The target is a histidine phosphatase family protein from Psychroflexus.

Target sequence: MMKTKRLVIIRHGKSSWKDEELEDIERPLKERAFNDAELVTTAYKAGVRHNFTAFTSPAVRAHETSKLIAHQLKDHIKSLKVEDGLYTFSPSTLLDFIKNLPDDIDNVMLFGHNPAITEVVNQIGSEFFQNVPTTGLVEIHFKKSHWSEIDKGETQLFLFPKNLR

Starting minibinder sequence: QLTREEIRREISEALEEYEEQEKAKAKNGLKKTSAAEFKKESKAFMKALLAASGLEGYDEEEIDDFIDV

Predicted starting complex, target first:
């Protein structure tokens, strides 16, 4: 029986540089990020047909973005788990994380960082992006039974805040 | 001159090296790069790379988005 793996990848919302003494992992969201998350989630919710297991980078900016989006999606998010391996800027590290996802989870939502996100969605999707912006959402489907087998999927949609204003 | 794909590759490689350096600092109990220092160095790197590629006249909002990794 052929299965479909569904991957939603979301870049964290716009972060703040206001507190100059923070370490990178500690940088919080800017006010704009809350509005951007609402715009993207409202658009996504209108057409969502599956429930997702969500994993987030531990970086404050990513974790807070994930909580905003998961809260608004409520019944469509089965769980939200922090995964240290998602705190990476490396495309190969992010792709390895994706390929090692549990095969009993078919629908996955990830919250992470550029340039890893932009490069990975260009490698494994069917659409090319010069940049996935902050709070940008890209969904890719694969006709595969195992995450380790993904190669090229079909990009189903992308939602970028600038395009929703 | 670099193509747009070569520019993206150079940036990704630089950020991979940065990530490895920060992990090494953490392992050795050394102080990590501050957010302010990273912002300054990343912006300077981006500007130098764009100038070397002949792609001057970048949008500051695009640069700010790009460094918000």
């Amino acid at each position: 029986m052929m299965k479909t793996k569904r991957l939603v990848i979301i870049r964290h919302g716009k972060s703040s540089w206001k507190d100059e003494e923070l370490e990178d992992i500690e940088r919080p969201l800017k006010e704009r990020a809350f509005n951007d998350a609402e715009l993207v989630t409202t658009a996504y919710k209108a057409g969502v047909r599956h429930n997702f297991t969500a994993f987030t980078s531990p970086a404050v900016r990513a974790h807070e973005t994930s909580k905003l989006i998961a809260h608004q999606l409520k019944d469509h998010i089965k769980s939200l788990k922090v995964e240290d391996g998602l705190y990476t800027f490396s495309p190969s590290t992010l792709l390895d994380f994706i390929k090692n996802l549990p095969d009993d989870i078919d629908n996955v939502m990830l919250f992470g960082h550029n340039p890893a996100i932009t490069e990975v969605v260009n490698q494994i999707g069917s659409e090319f992006f010069q940049n996935v912006p902050t709070t940008g959402l890209v969904e890719i489907h694969f006709k595969k039974s195992h995450w380790s087998e993904i190669d090229k999927g079909e990009t189903q949609l992308f939602l970028f805040p600038k395009n929703l204003r | 001159q670099l193509t747009r794909e070569e520019i993206r590759r150079e940036i990704s490689e630089a950020l991979e090296e940065y990530e490895e350096q920060e992990k090494a600092k953490a392992k050795n109990g050394l102080k990590k790069t501050s957010a302010a220092e990273f912002k300054k160095e990343s912006k300077a790197f981006m500007k130098a790379l764009l100038a070397a590629s002949g792609l001057e006249g970048y949008d500051e909002e695009e640069i700010d988005d790009f460094i918000d990794v």

All the structures and changes in binding described here come from computation, not from measurement.

Would the E16D and S34Q edits hurt the binder's grip on the target? Yes, they are predicted to weaken it. In the starting design, E16 in the binder's first helix hydrogen-bonds to the target's S90, while the binder's loop residue S34 only grazes the target's E20 and L22. Aspartate keeps the charge but shortens the reach, and glutamine adds bulk. The new design can't be placed reliably on the target, so its contacts can't tell us which edit matters. The starting design remains the parent sequence.

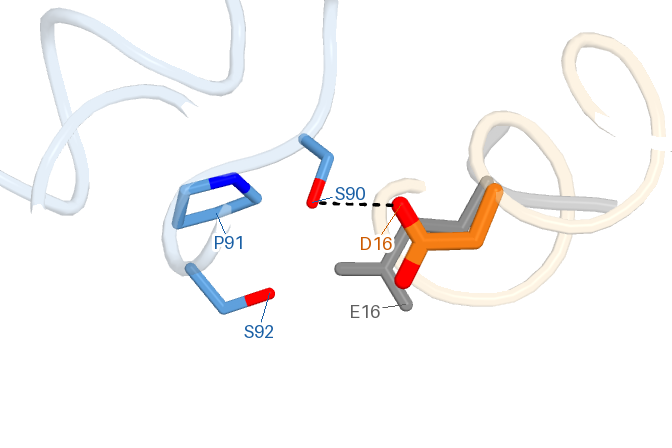
E16D near the target's S90, P91 and S92, with the old side chain in gray, the new one in orange and target residues in blue. Dashes in these pictures mark polar contacts in a single prediction; the text counts only contacts that most of the models share.

Is binding impaired by E16V? Not at all; it's predicted to be enhanced. Valine gives up the hydrogen bond to the target's S90 but still rests against that residue, and the binder's E19 now leans on the target's F89. With the target's F89, P91 and P115 nearby, a compact nonpolar side chain plausibly suits this spot better than a charged one. E16V joins the parent sequence.

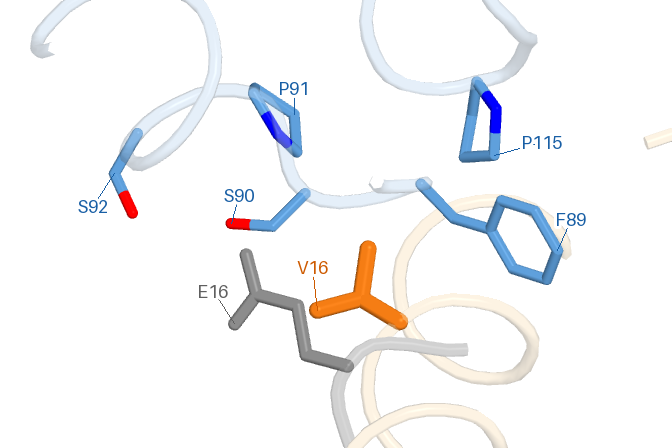
E16V beside the target's F89, S90, P91 and P115.

Do D68Y and V69I together reduce the binder's affinity for the target? Yes, the predicted drop is large. At the binder's tail, D68 forms a salt bridge with the target's R27 and hydrogen-bonds to its R11, H12 and S15. Tyrosine retains only the backbone bond to R11. I69 still touches the target's F89, though its backbone bonds shift. Putting a bulky, neutral ring in a positively charged pocket is the likelier problem, but the edits aren't tested separately. Neither is kept.

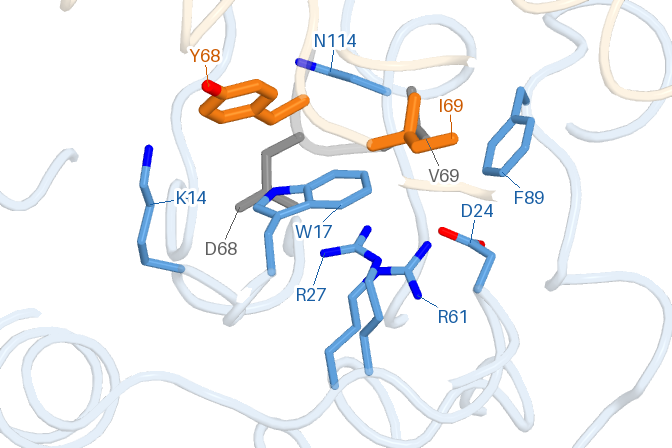
D68Y and V69I among the target's K14, W17, R27, R61 and F89.

Would E19D loosen the binder's hold? No, predicted binding stays about level. From the first helix, the binder's E19 hydrogen-bonds to the target's T88 and to the backbone of F89 and S90. The shorter aspartate loses those bonds and simply lies against F89. They may be worth less than they look, perhaps because water can satisfy the same groups. With nothing gained, the parent sequence keeps E19.

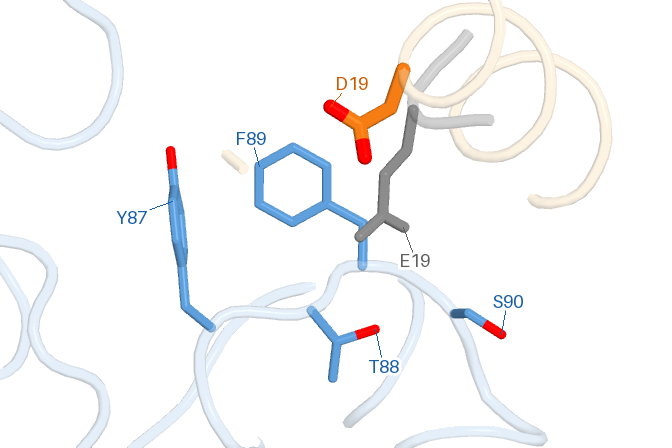
E19D next to the target's Y87, T88, F89 and S90.

Is binding impaired by R4N and S12L? Yes, according to the prediction. Both sit in the binder's first helix. R4 only brushes the target's Q130, and asparagine has no lasting contact there. S12 rests on the target's P115, and leucine extends that contact to E119. A greasy side chain beside a carboxylate may be a poor match, although R4N could also contribute. Both edits are dropped.

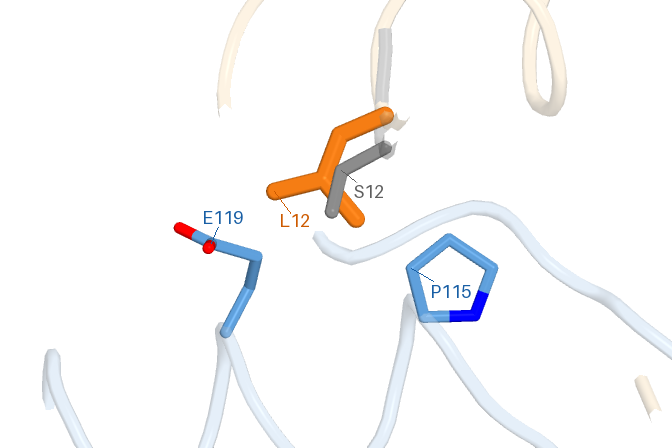
S12L with the target's P115 and E119.

Does K39R reduce affinity? No, the computed affinity is essentially unchanged. The binder's K39, in the second helix, lies against the target's W17, and arginine does the same. Both are long, positive side chains that can stretch along an aromatic ring, which probably makes them interchangeable here. The parent sequence stays as it is.

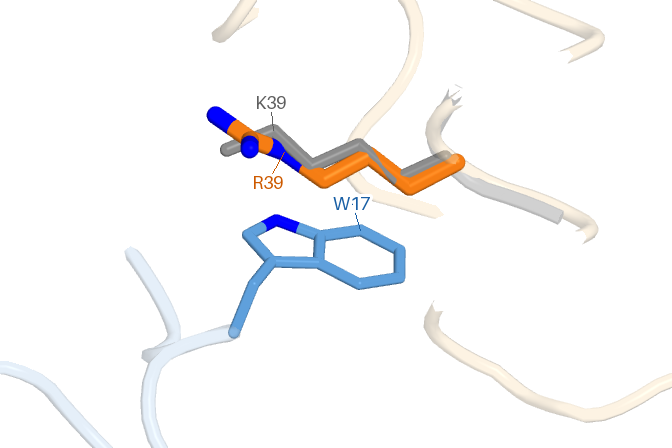
K39R alongside the target's W17.

Would the K39F and K40R variant hurt the binder's grip? No, it is expected to improve it. Phenylalanine takes over the contact with the target's W17, setting one aromatic side chain against another. Next door, the binder's K40 has no steady partner, whereas arginine forms a salt bridge with the target's E20. The binder's A35 and A36 also gain contacts with the target's D24 and W17, respectively. Either edit could be responsible, and both enter the parent sequence.

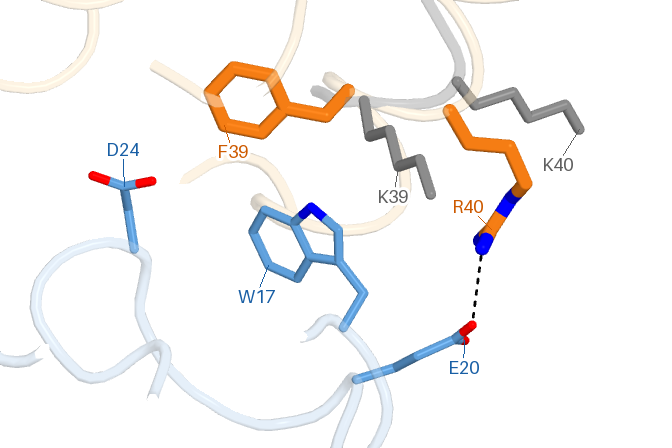
K39F and K40R facing the target's W17, E20 and D24.

Is binding impaired by A35G and D64V? Yes, it's modelled as weaker. In the binder's second helix, A35 nestles against the target's W17 and D24, while glycine, lacking the methyl group, only skims W17 and L22. In the third helix, valine removes the salt bridge from the binder's D64 to the target's K14. Both residues also tend to favor helices less than alanine does. Either lost contact could explain the result, and the pair is discarded.

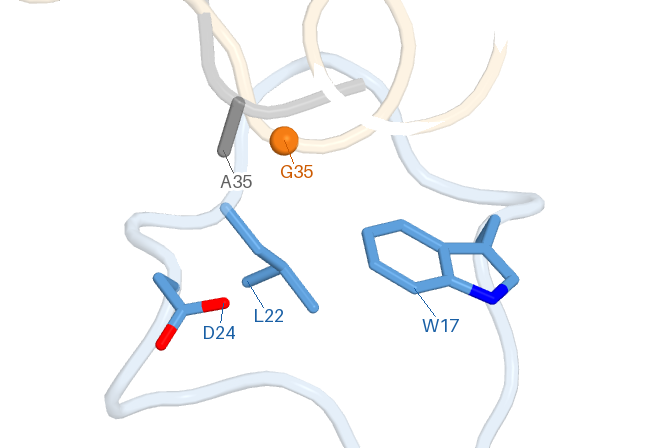
A35G near the target's W17, L22 and D24.

Do V16M and V69L reduce the binder's affinity? Yes, and sharply, in the prediction. The binder's V16 sits against the target's F89 and S90, but the longer methionine meets P91 and P115 instead. At the tail, leucine still touches the target's F89 but loses the contact with N114, and its backbone trades the target's H113 for R27. Both edits stay nonpolar, so size or shape is the likely issue at one site or both. The parent sequence keeps its valines.

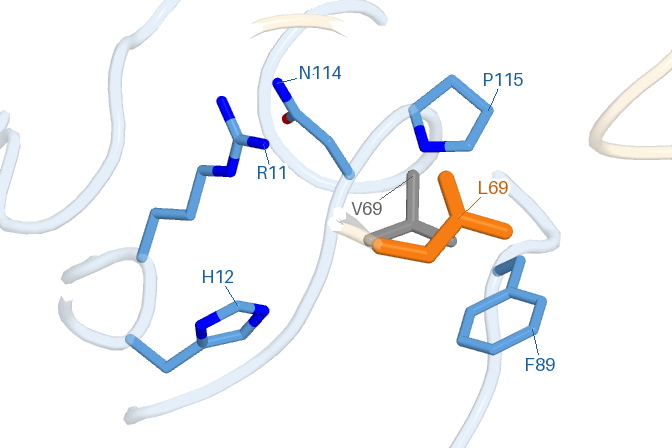
V69L among the target's R11, H12, F89, N114 and P115.

Would S12N and K32L hurt the binder's grip? Yes, they are predicted to weaken it greatly. Asparagine touches the target's P115 just as serine does. In the loop before the binder's second helix, K32 forms a salt bridge with the target's E23, and leucine finds nothing stable to replace it. That is the most visible loss, though the larger side chain at position 12 may matter too. Neither edit is carried forward.

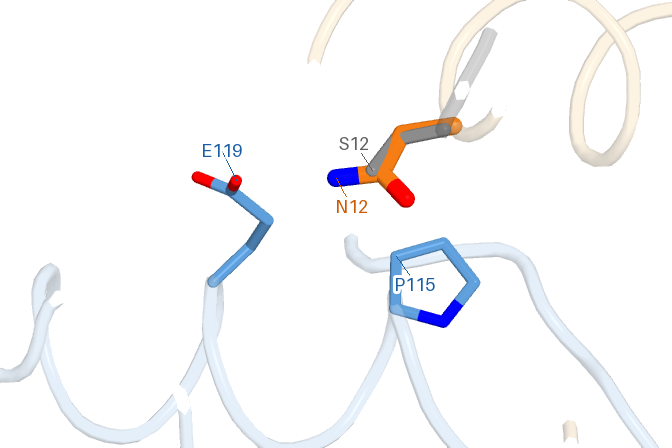
S12N beside the target's P115 and E119.

Is binding impaired by V69P? No, it's predicted to be preserved. Proline keeps the backbone hydrogen bonds to the target's H12, R61 and H113 and the contact with F89, while losing touch with N114. This is the binder's last residue, so it carries a free carboxylate whatever its side chain. That group probably does much of the work, and a compact side chain may leave it well seated. V69 stays in the parent sequence.

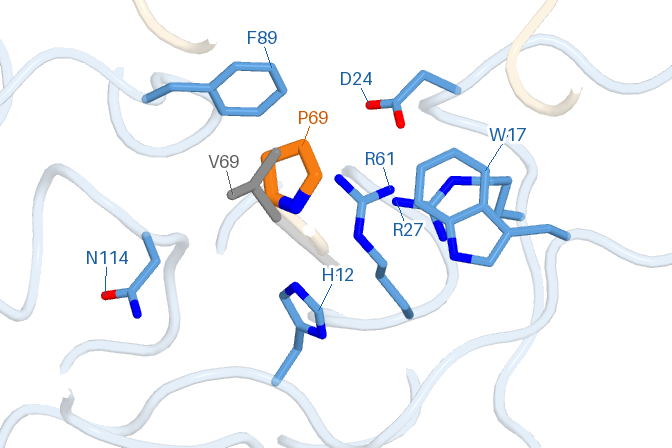
V69P surrounded by the target's H12, R27, R61, F89 and N114.

Do F66K and D68E reduce affinity? Yes, the computed affinity falls. Binder position 66, in the third helix, makes only glancing contact with the target either way, though lysine brings positive charge near the target's R11. E68 keeps the salt bridge to the target's K14 and the bonds to S15, but loses the bridge to R27 and the backbone bond to H12. The pocket may need aspartate's length as well as its charge, although F66K clouds that reading. Both are set aside.

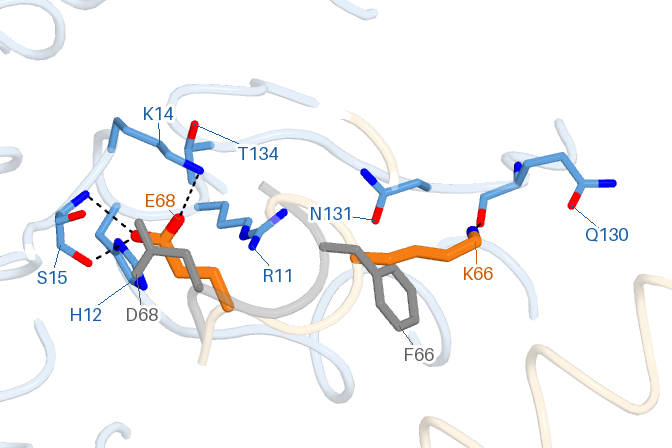
F66K and D68E with the target's R11, H12, K14, S15 and N131.

Would R9T and K32L loosen the binder's hold? Yes, weaker binding is predicted. R9, in the binder's first helix, only just reaches the target's E119, and threonine has no regular contact. Leucine again removes the salt bridge to the target's E23. Two different pairings now cast suspicion on K32L, suggesting that this acidic part of the target favors a positive partner, though neither isolates the edit. The parent sequence is unchanged.

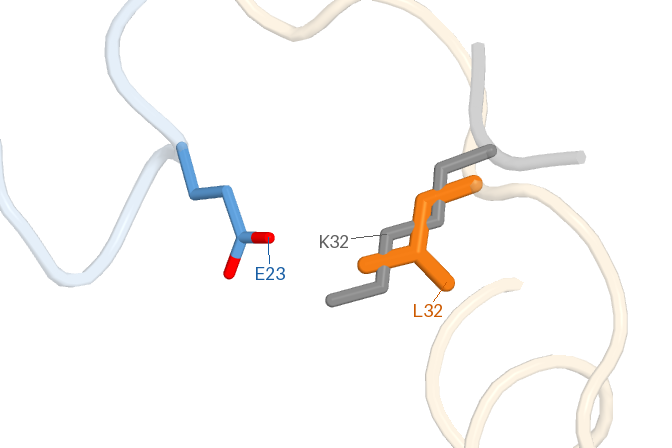
K32L opposite the target's E23.

Is binding impaired by R8N and L15I? Not at all; the prediction is that it's enhanced. In the binder's first helix, R8 hydrogen-bonds to the target's Q130, and the shorter asparagine bonds to that residue's backbone. L15 makes only faint contact with the target's F89 and P115 in the parent sequence, whereas isoleucine settles against both. Branching closer to the backbone may fit this nonpolar patch better, but the credit can't be divided. Both edits are adopted.

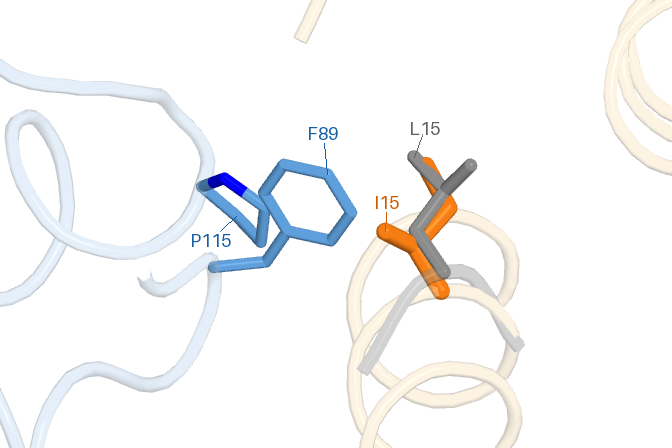
L15I against the target's F89 and P115.

Does S34T reduce the binder's affinity? Yes, the predicted loss is large. The binder's S34 has no persistent target contact, and threonine merely brushes the target's E20. Nearby, the binder's A36 loses the target's W17 while A35 picks up R27. These small shifts don't explain so large an effect. One possibility is that the extra methyl group disturbs the loop leading into the second helix. Serine stays.

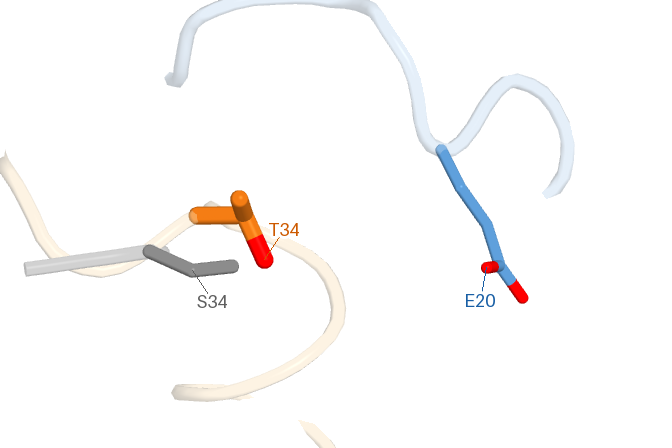
S34T near the target's E20.

Would A35G and D64V hurt the grip of the updated parent sequence? Yes, they are expected to weaken it severely. The edits remove the methyl group that meets the target's D24 and the charge that pairs with its K14. This time no dependable bound arrangement emerges, so new contacts can't be read. The edits to the first helix evidently don't compensate, and the pair is rejected again.

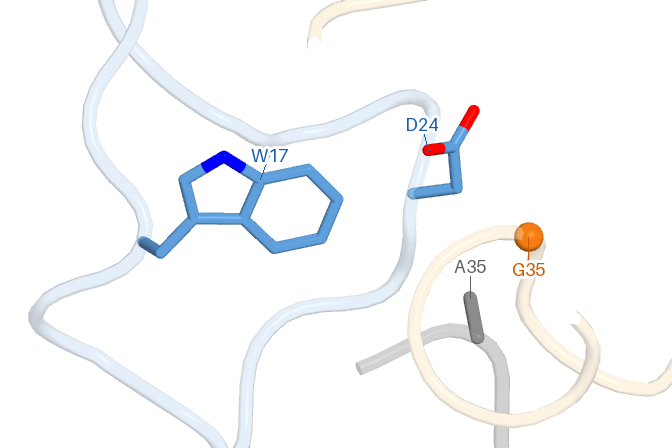
A35G beside the target's W17 and D24.

Is binding impaired by I15Q and E61D? Yes, heavily, in the prediction. Glutamine puts a polar amide where the binder's I15 meets the target's nonpolar F89 and P115. In the third helix, aspartate shortens the side chain with which the binder's E61 forms a salt bridge to the target's R32. Either could be costly, but the modelled complex is too uncertain to show what happens. Neither edit is retained.

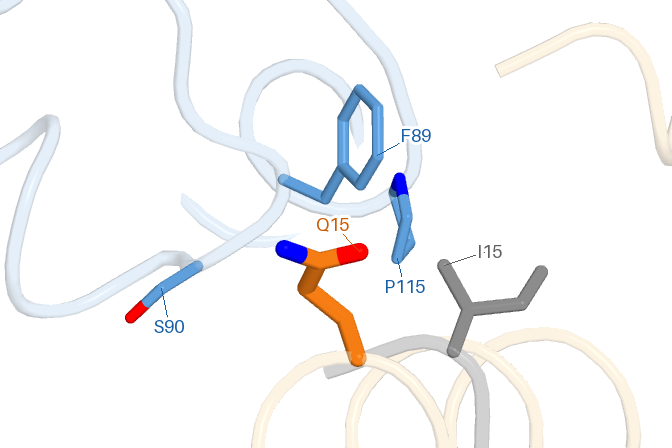
I15Q near the target's F89, S90 and P115.

Do S12N and K32L reduce affinity when made in the current parent sequence? Yes, the computed drop is again large. N12 still touches the target's P115, and L32 again forfeits the salt bridge to the target's E23. The binder's A36 also slips away from the target's W17. The repeat strengthens the case against the pair without separating its members, and the parent sequence stands.

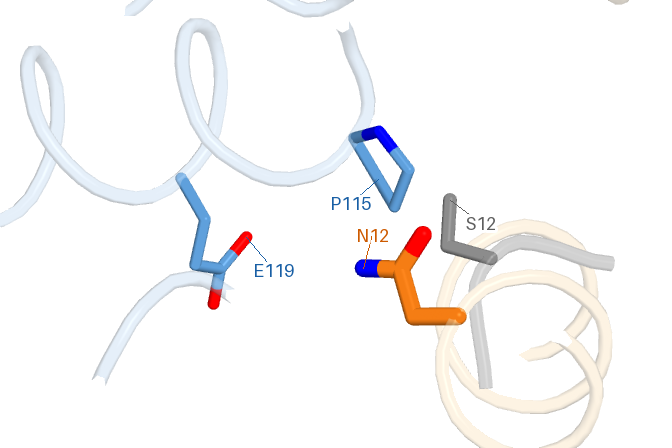
S12N next to the target's P115 and E119.

The best design carries R8N, L15I, E16V, K39F and K40R. It has a confidently modelled interface and is predicted to bind far better than the starting design.

Final sequence: QLTREEINREISEAIVEYEEQEKAKAKNGLKKTSAAEFFRESKAFMKALLAASGLEGYDEEEIDDFIDV

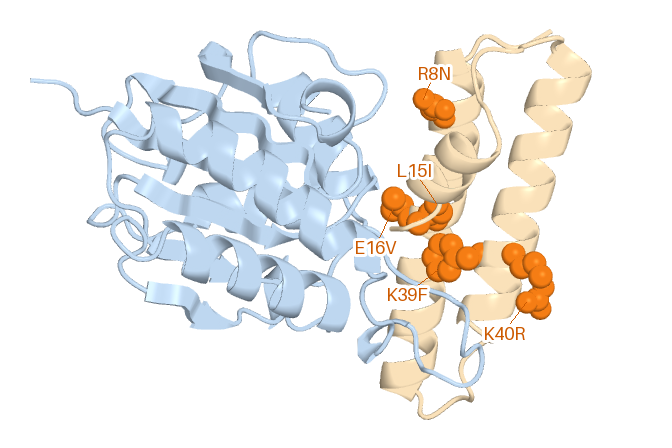
The whole final complex, with the target in pale blue, the binder in pale orange and side chains that differ from the start as orange spheres.

The predictions favor a binder that sets an acidic tail into the target's basic pocket. The binder's D65 and D68 engage the target's R11, K14, R27 and R32, while E61, E62 and D64 add salt bridges to the target's R32, K162 and K14. A compact last residue, valine or proline, presents its backbone to the target's H12 and R61.

Along the first helix, they favor branched nonpolar residues at binder positions 15 and 16, facing the target's F89, S90 and P115, with serine at 12 and asparagine at 8. Position 19 accepts either acidic residue. Around the second helix, the favored set is S34, small A35 and A36 by the target's W17 and D24, an aromatic F39 near W17 and F89, and positive K32 and R40 opposite the target's E23 and E20.

The clearest single edit to avoid is threonine at binder position 34. Paired edits also argue, less directly, against larger side chains at 12, 68 and 69, methionine or aspartate at 16, a polar residue at 15, glycine at 35, and removing the charge at 32 or 64.